A tryptophan on a β-strand marks this site on the target, the KH type-2 domain of GTPase Era from Fusobacterium nucleatum subsp. nucleatum. The binder is an antibody Fv, numbered sequentially along each chain.

Target sequence: TRDEIPHSVAIEIINVERKEGKKDKFDINIYVERDSQKGIIIGKDGKMLKEIGVEARKEIEELLGEKIYLGLWVKVKD

Starting binder: VH: QVQLQQSGPELVRPGVSVKISCKGSGYTSDYYQMHWVKQSHAESLEWIGVILSFDGVTNYNQKFKDKATMTVDISSSTAYLELARLTSEDSAIYYCARLHYSSDGLGYWGQGTLVTVSS VL: DIVMTQTPKFLLVSAGDKVTITCKASQSVSRYLTWYQQKPGQSPKLLIYYASRRYAGVPDRFTGSGYGTDFTFTISTVQAEDLAVYFCQQSYNILYTFGGGTKVEIK

Predicted starting complex, target first:
Amino acid sequence: TRDEIPHSVAIEIINVERKEGKKDKFDINIYVERDSQKGIIIGKDGKMLKEIGVEARKEIEELLGEKIYLGLWVKVKD
Amino acid sequence: QVQLQQSGPELVRPGVSVKISCKGSGYTSDYYQMHWVKQSHAESLEWIGVILSFDGVTNYNQKFKDKATMTVDISSSTAYLELARLTSEDSAIYYCARLHYSSDGLGYWGQGTLVTVSS
Amino acid sequence: DIVMTQTPKFLLVSAGDKVTITCKASQSVSRYLTWYQQKPGQSPKLLIYYASRRYAGVPDRFTGSGYGTDFTFTISTVQAEDLAVYFCQQSYNILYTFGGGTKVEIK
């Protein structure tokens, strides 16, 4: 669990791909409660989601000690 | 309004590769998911995969992992689907489709690109 | 992969009839079920998302329902212009899958 997760957001690691000679790929779901929150997380022109992705990738790479590809997927929770 | 314009039809011989382009306009965001869909006949839609504009991260249907390569050029707002070592089974209409984030559905579709592999 | 089984494959109906199409998922997809319409010669159009919500501009004769594994799409009073192939599709996980399609023809 990450210290930077906003109170109204849940995180799920969906997939991790490891291939010899390539950076690991992580696919992560970000769950929000409402459609309006999804718009906030994505932000104008995708800026907020991009910023979240850059910061999350840095933290994961620091934790793991290796470079990765990071896919972020935003979903509205039931 | 988002519009997706795909490259024109391809008639190719078996064994060659083809690269289909999908150019977007309507510039509401340069952060998006582009999906690719194969239609072999009227009652067959197969999801090929998705590419994220952010990191170029791809996820492929396993059936297409050795056949298809998706790329994106953000500066030109163009996504590409490359199909390798074509056979007659690859003859189909190929669509690009952009995710509508509010619905998690494919809300914006290109017009389709017909690929015909002749013997 | 989550398999989407769509029935029936074909319907021949008269204008004014009710059309019902069923989509069954091999595992729960929650509400993340989308219905598309593809008229002859056209690209698919999104009709229903999140199982039951109509996309912008979609007439209210098109409805959807269901949750989990069993989903239903209905055209309450079919019109000649509704001749199309209809597809369900799950977006629960990142590996999207489509149903096998239902061709609706009007007598």

Initially, heavy-chain Q33, V50 and L52 and light-chain I94 surround that tryptophan, target W73. All structures here are predicted, and the binding outcomes are computed from them rather than measured. Each design is built on the best so far, called the reference, and compared with it.

## Design 1

Heavy-chain D30K accompanies light-chain Y32S. The aspartate has no stable contact, while the tyrosine hydrogen-bonds to the backbone of target V76. With both replacements, the binder appears in the prediction to bind less tightly. No reliable pose emerges to explain why.

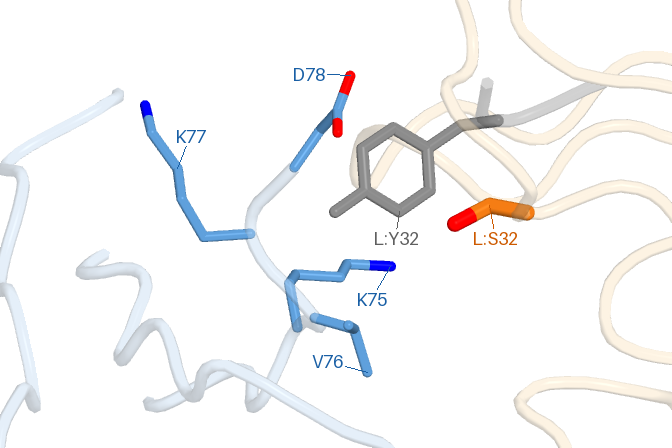
Light-chain Y32S near target K75 to D78, with the old side chain gray, the new one orange and the target blue. In every panel, a dashed line is a polar contact in that particular model; the discussion ignores those that don't recur across predictions.

## Design 2

Heavy-chain S102K replaces a serine that grazes target K38. The replacement is predicted to be roughly neutral for affinity. The lysine also only brushes that residue, which may explain the similar result, and it is not kept.

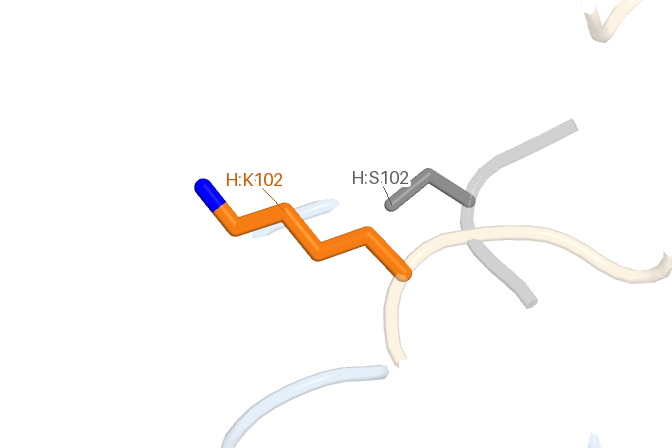
Heavy-chain S102K, with no target residue close enough to draw.

## Design 3

Light-chain S30G/R31F replaces two partners of target D78, a hydrogen-bonding serine and a salt-bridging arginine. Predicted binding improves, and this becomes the reference. The phenylalanine lies against target D78 and bonds to it through its own backbone, while the glycine hardly reaches it. That fit may outweigh the lost salt bridge, though neither replacement is tested alone.

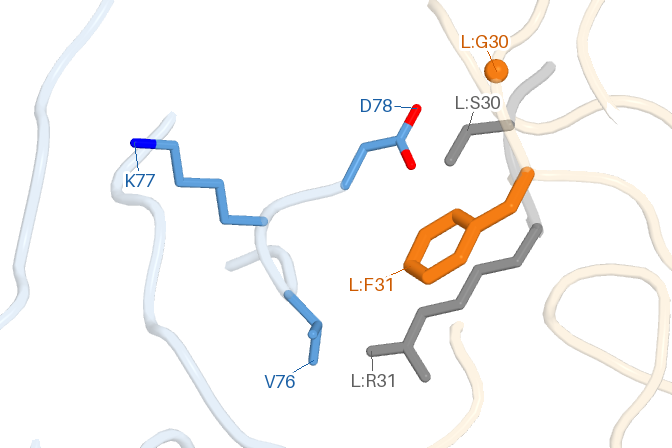
Light-chain S30G/R31F beside target V76, K77 and D78.

## Design 4

Heavy-chain F54I replaces a ring resting on target helix residues L49 and K50. In this binder, it boosts modelled binding and is carried forward. Isoleucine keeps both contacts, and heavy-chain Y101 gains a hydrogen bond to the backbone of target G39. The smaller, branched side chain may sit better against the helix.

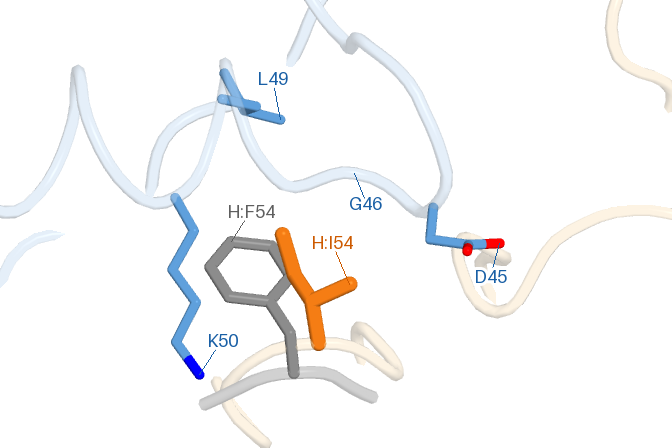
Heavy-chain F54I with target D45, G46, L49 and K50.

## Design 5

Light-chain Y92I replaces a tyrosine that skims target K75. Binding holds about steady, per the model. Isoleucine forms a backbone hydrogen bond to that lysine, with no evident benefit, so the reference stands.

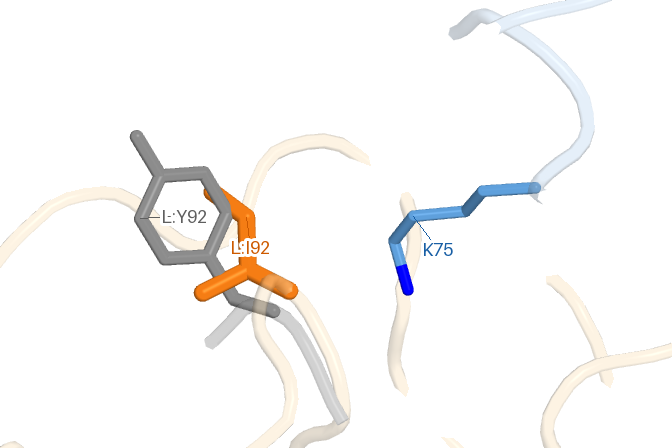
Light-chain Y92I beside target K75.

## Design 6

Heavy-chain Y31L removes a ring lying across target I42, G46 and L49. Afterward, the binder is expected to hold on more loosely than the reference. Leucine finds no lasting contact, although heavy-chain Y32 now meets target I42 and L49. Hydrophobicity alone seems insufficient, and the patch may need the ring's breadth.

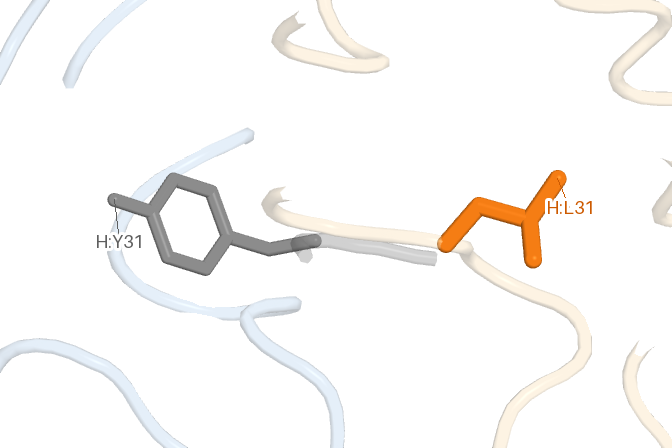
Heavy-chain Y31L, with the old binder overlaid on the new pose and no target residue near enough to draw.

## Design 7

Heavy-chain Y101P alters a residue that hydrogen-bonds through its backbone to target K38 and also bonds to the backbone of target G39. With proline, the modelled binder appears to bind less tightly. Both bonds disappear, plausibly because proline restricts the loop and has no hydrogen-bond donor.

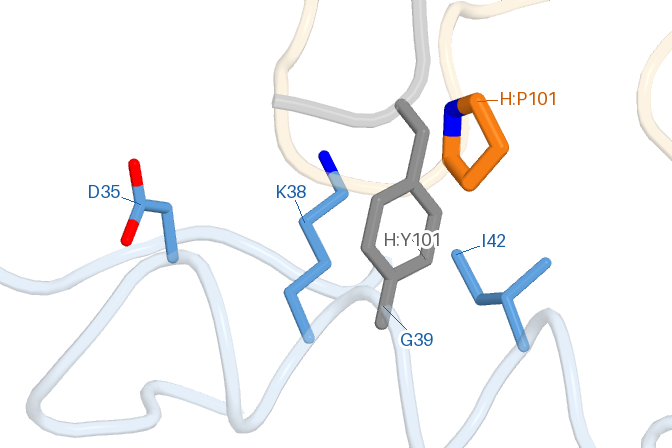
Heavy-chain Y101P near target D35, K38, G39 and I42.

## Design 8

Heavy-chain S29H comes with light-chain Y32F. The serine grazes target D45 and G46, while the tyrosine rests on target K75 and D78 and bonds to the target backbone at V76 and D78. The pair reduces predicted affinity. Histidine leans on target D45, and phenylalanine keeps the packing but loses both bonds. The missing hydroxyl is a plausible contributor.

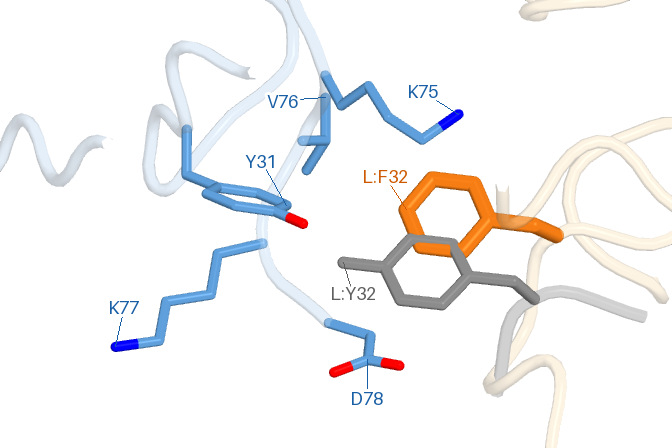
Light-chain Y32F near target Y31 and K75 to D78.

## Design 9

Light-chain G30Q adds a side chain where glycine scarcely meets target D78. Computed binding is impaired. Glutamine lies against that aspartate, but heavy-chain I54 loses target K50. The loop may prefer glycine's small size or flexibility to an extra contact.

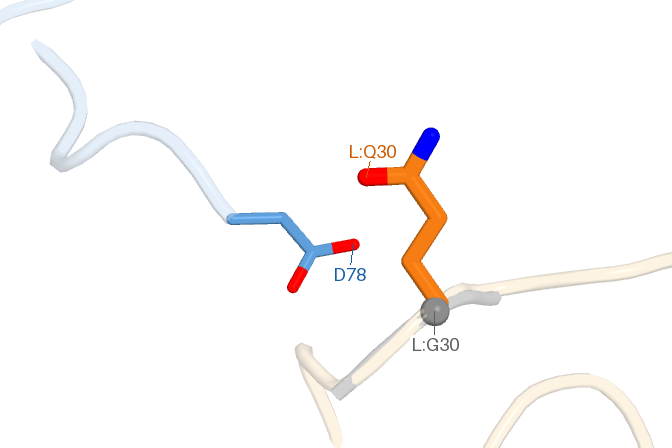
Light-chain G30Q beside target D78.

## Design 10

Heavy-chain Y31K puts lysine where tyrosine covers target I42, G46 and L49. In this binder, it sharply reduces predicted binding. The pose is uncertain, but a flexible, charged side chain probably suits this nonpolar patch poorly.

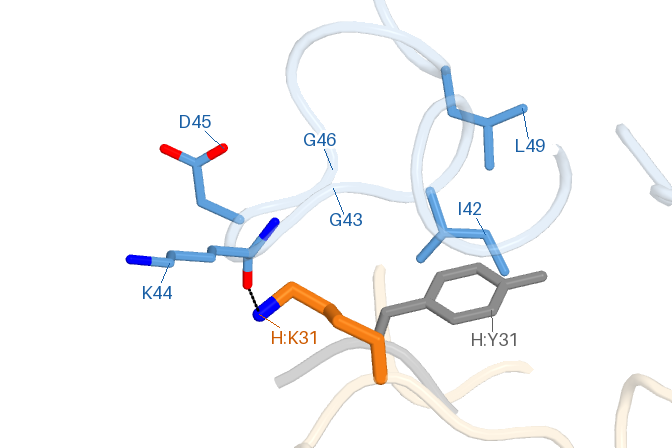
Heavy-chain Y31K with target I42 to G46 and L49.

## Design 11

Light-chain F31Y/Y50E changes rings that touch target D78 and V76, respectively. Binding drops steeply, per the model. Without a dependable pose, the effect of the added hydroxyl cannot be told from that of the new charge.

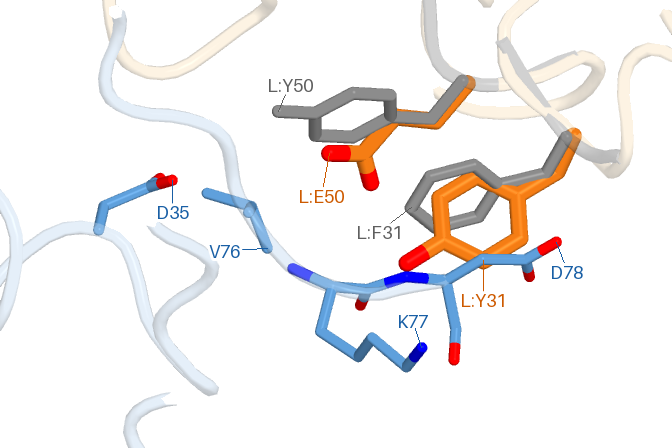
Light-chain F31Y/Y50E overlaid on the earlier pose, near target D35 and V76 to D78.

## Design 12

Heavy-chain D30S/Y101E joins light-chain S91G. In the reference, the aspartate sits against like-charged target D45, the tyrosine bonds to target K38 and G39, and the serine's backbone bonds to target K75. After these replacements, the binder is predicted to hold on more tightly, and all three enter the reference.

Heavy-chain S30 keeps a backbone bond to target D45 without the repulsion, and heavy-chain E101 adds a salt bridge to target K38. Light-chain G91 retains its backbone bond, while light-chain N93 gains target I14 and N29. Better charge matching is a likely reason, though no single replacement can be credited.

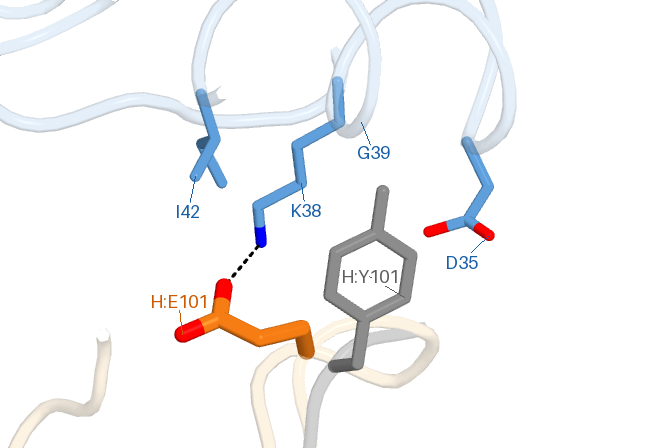
Heavy-chain Y101E near target D35, K38, G39 and I42.

## Design 13

Heavy-chain S102Y replaces a serine that now hydrogen-bonds to target D35. With tyrosine, the binder appears to bind less tightly in the model. Packing replaces that bond, and heavy-chain E101 loses its salt bridge and backbone bond to target K38. The ring may displace the loop.

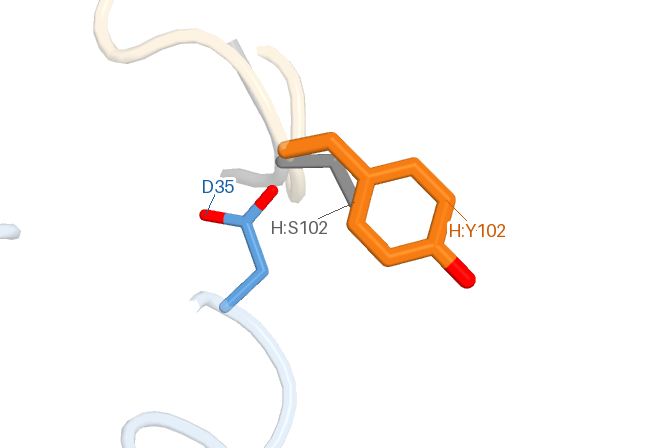
Heavy-chain S102Y beside target D35.

## Design 14

Heavy-chain S29F enlarges a residue in light contact with target D45 and G46. The replacement greatly reduces computed affinity. Phenylalanine finds no stable partner, heavy-chain S30 loses its bond to target D45, and heavy-chain Y31 leaves target I42 and L49. Bulk here probably shifts its neighbours out of place.

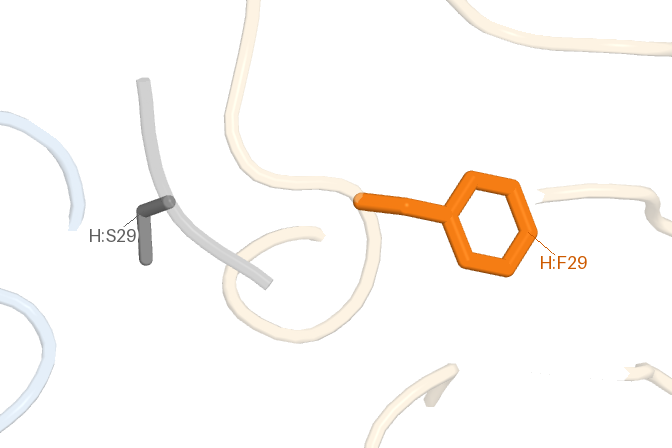
Heavy-chain S29F, with the old binder overlaid on the new pose and no target residue near enough to draw.

## Design 15

Heavy-chain S30P/L52I/I54V changes residues that meet target D45, W73 and the L49–K50 pair, respectively. Predicted binding is severely impaired. Proline touches target D45 without the backbone bond, isoleucine keeps target W73, and valine loses the helix. Heavy-chain E101 also loses its salt bridge. Proline's missing amide hydrogen and valine's shorter reach may both contribute.

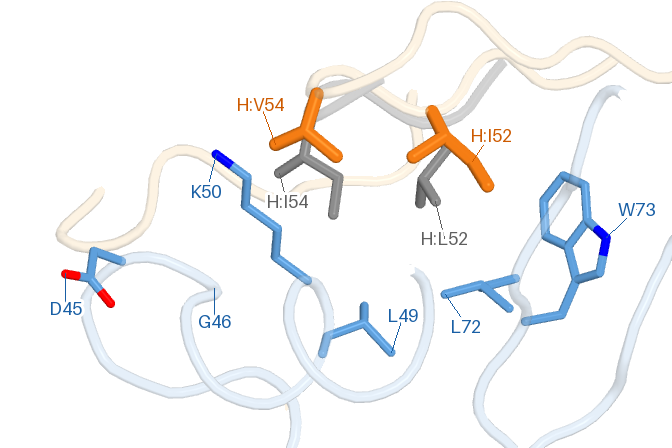
Heavy-chain L52I/I54V with target residues including L49, K50 and W73.

## Design 16

Light-chain Y32V/N93A replaces the tyrosine that engages target K75, V76 and D78 and the asparagine that meets target I14 and N29. Afterward, the binder is expected to hold on far more loosely than the reference. Neither new residue keeps a contact, and light-chain I94 loses target W73. Both side chains are probably too short and nonpolar to stand in.

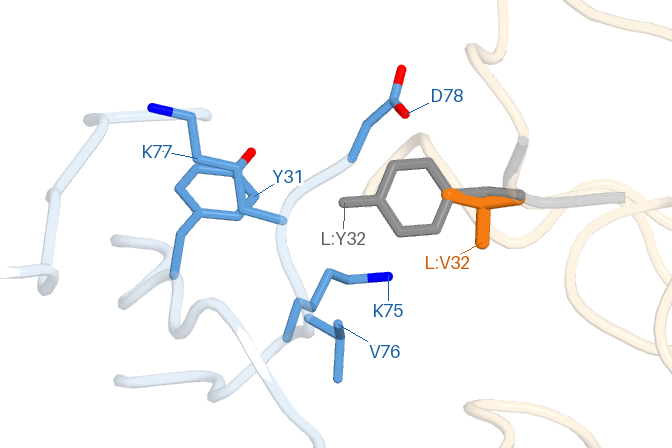
Light-chain Y32V near target Y31 and K75 to D78.

## Design 17

Heavy-chain Y31M accompanies light-chain G91V. The tyrosine covers target I42, D45, G46 and L49, and the glycine's backbone bonds to target K75. In this binder, the pair strongly reduces modelled binding. Methionine keeps only target I42 and L49. Valine retains the bond, but heavy-chain D104 loses its salt bridge to target K75. Thinner coverage of the patch and crowding near the lysine are both possible causes.

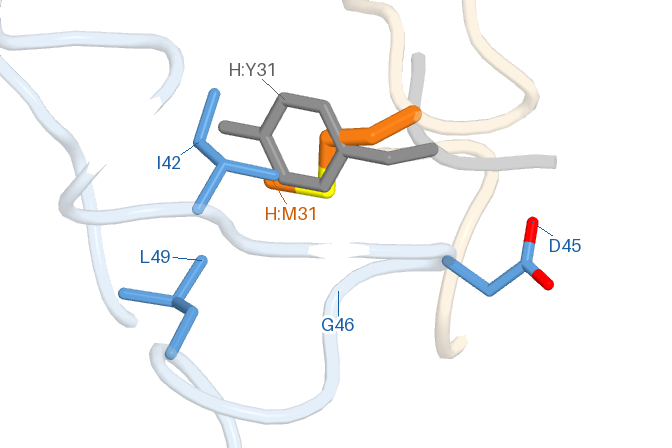
Heavy-chain Y31M with target I42, D45, G46 and L49.

## Design 18

Light-chain Y32R/G91E replaces the tyrosine on target K75, V76 and D78 and the glycine bonded to target K75. Binding drops, per the model. Arginine keeps only the bond to target V76. Glutamate forms a salt bridge with target K75, but heavy-chain D104 loses its own, as does heavy-chain E101 with target K38. The new charge pair seems not to repay these losses.

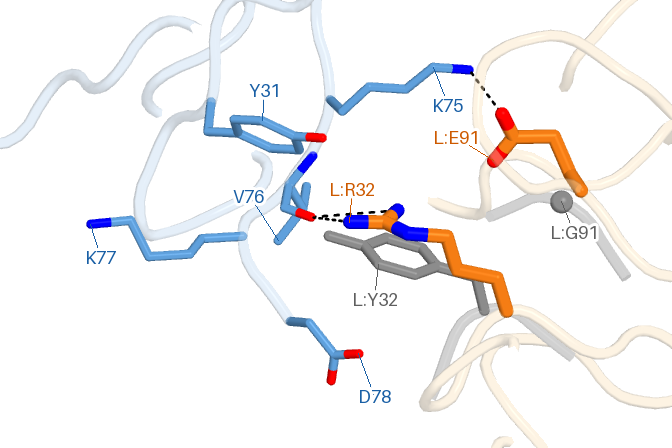
Light-chain Y32R/G91E near target Y31 and K75 to D78.

## What the predictions favor

Design 12 is the best overall, with far better predicted binding than the start and a confidently modelled interface. It carries heavy-chain D30S/F54I/Y101E and light-chain S30G/R31F/S91G.

Final binder: VH: QVQLQQSGPELVRPGVSVKISCKGSGYTSSYYQMHWVKQSHAESLEWIGVILSIDGVTNYNQKFKDKATMTVDISSSTAYLELARLTSEDSAIYYCARLHESSDGLGYWGQGTLVTVSS VL: DIVMTQTPKFLLVSAGDKVTITCKASQSVGFYLTWYQQKPGQSPKLLIYYASRRYAGVPDRFTGSGYGTDFTFTISTVQAEDLAVYFCQQGYNILYTFGGGTKVEIK

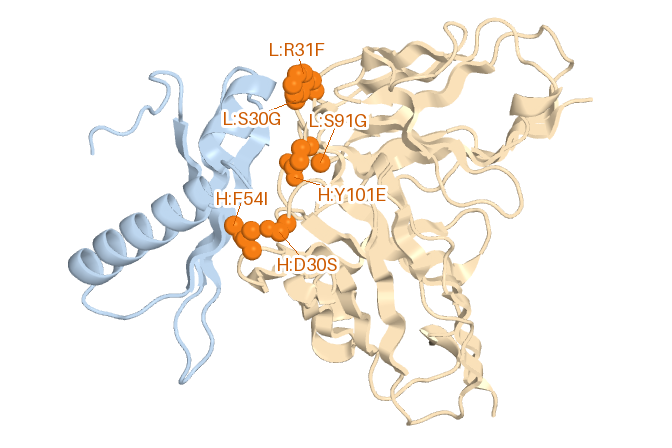
The final complex, with the target pale blue, the binder pale orange and side chains that differ from the start as orange spheres.

The predictions favor nonpolar packing bordered by matched charges. Heavy-chain 31 calls for tyrosine over target I42 and L49, and heavy-chain 54 for isoleucine against target L49 and K50. Target W73 keeps its original partners, which go largely untested. Acidic heavy-chain E101 and D104 pair with target K38, and the latter also with target K75.

At the target's C-terminal end, the models favor light-chain Y32, with both ring and hydroxyl, alongside light-chain G30 and F31. Small residues suit heavy-chain 29, 30 and 102 and light-chain 91, though several of these preferences rest on combined replacements.

The predictions argue against losing either key tyrosine, adding rings at heavy-chain 29 or 102, and placing proline where the backbone bonds to the target. An acid beside target D45 is probably best avoided too.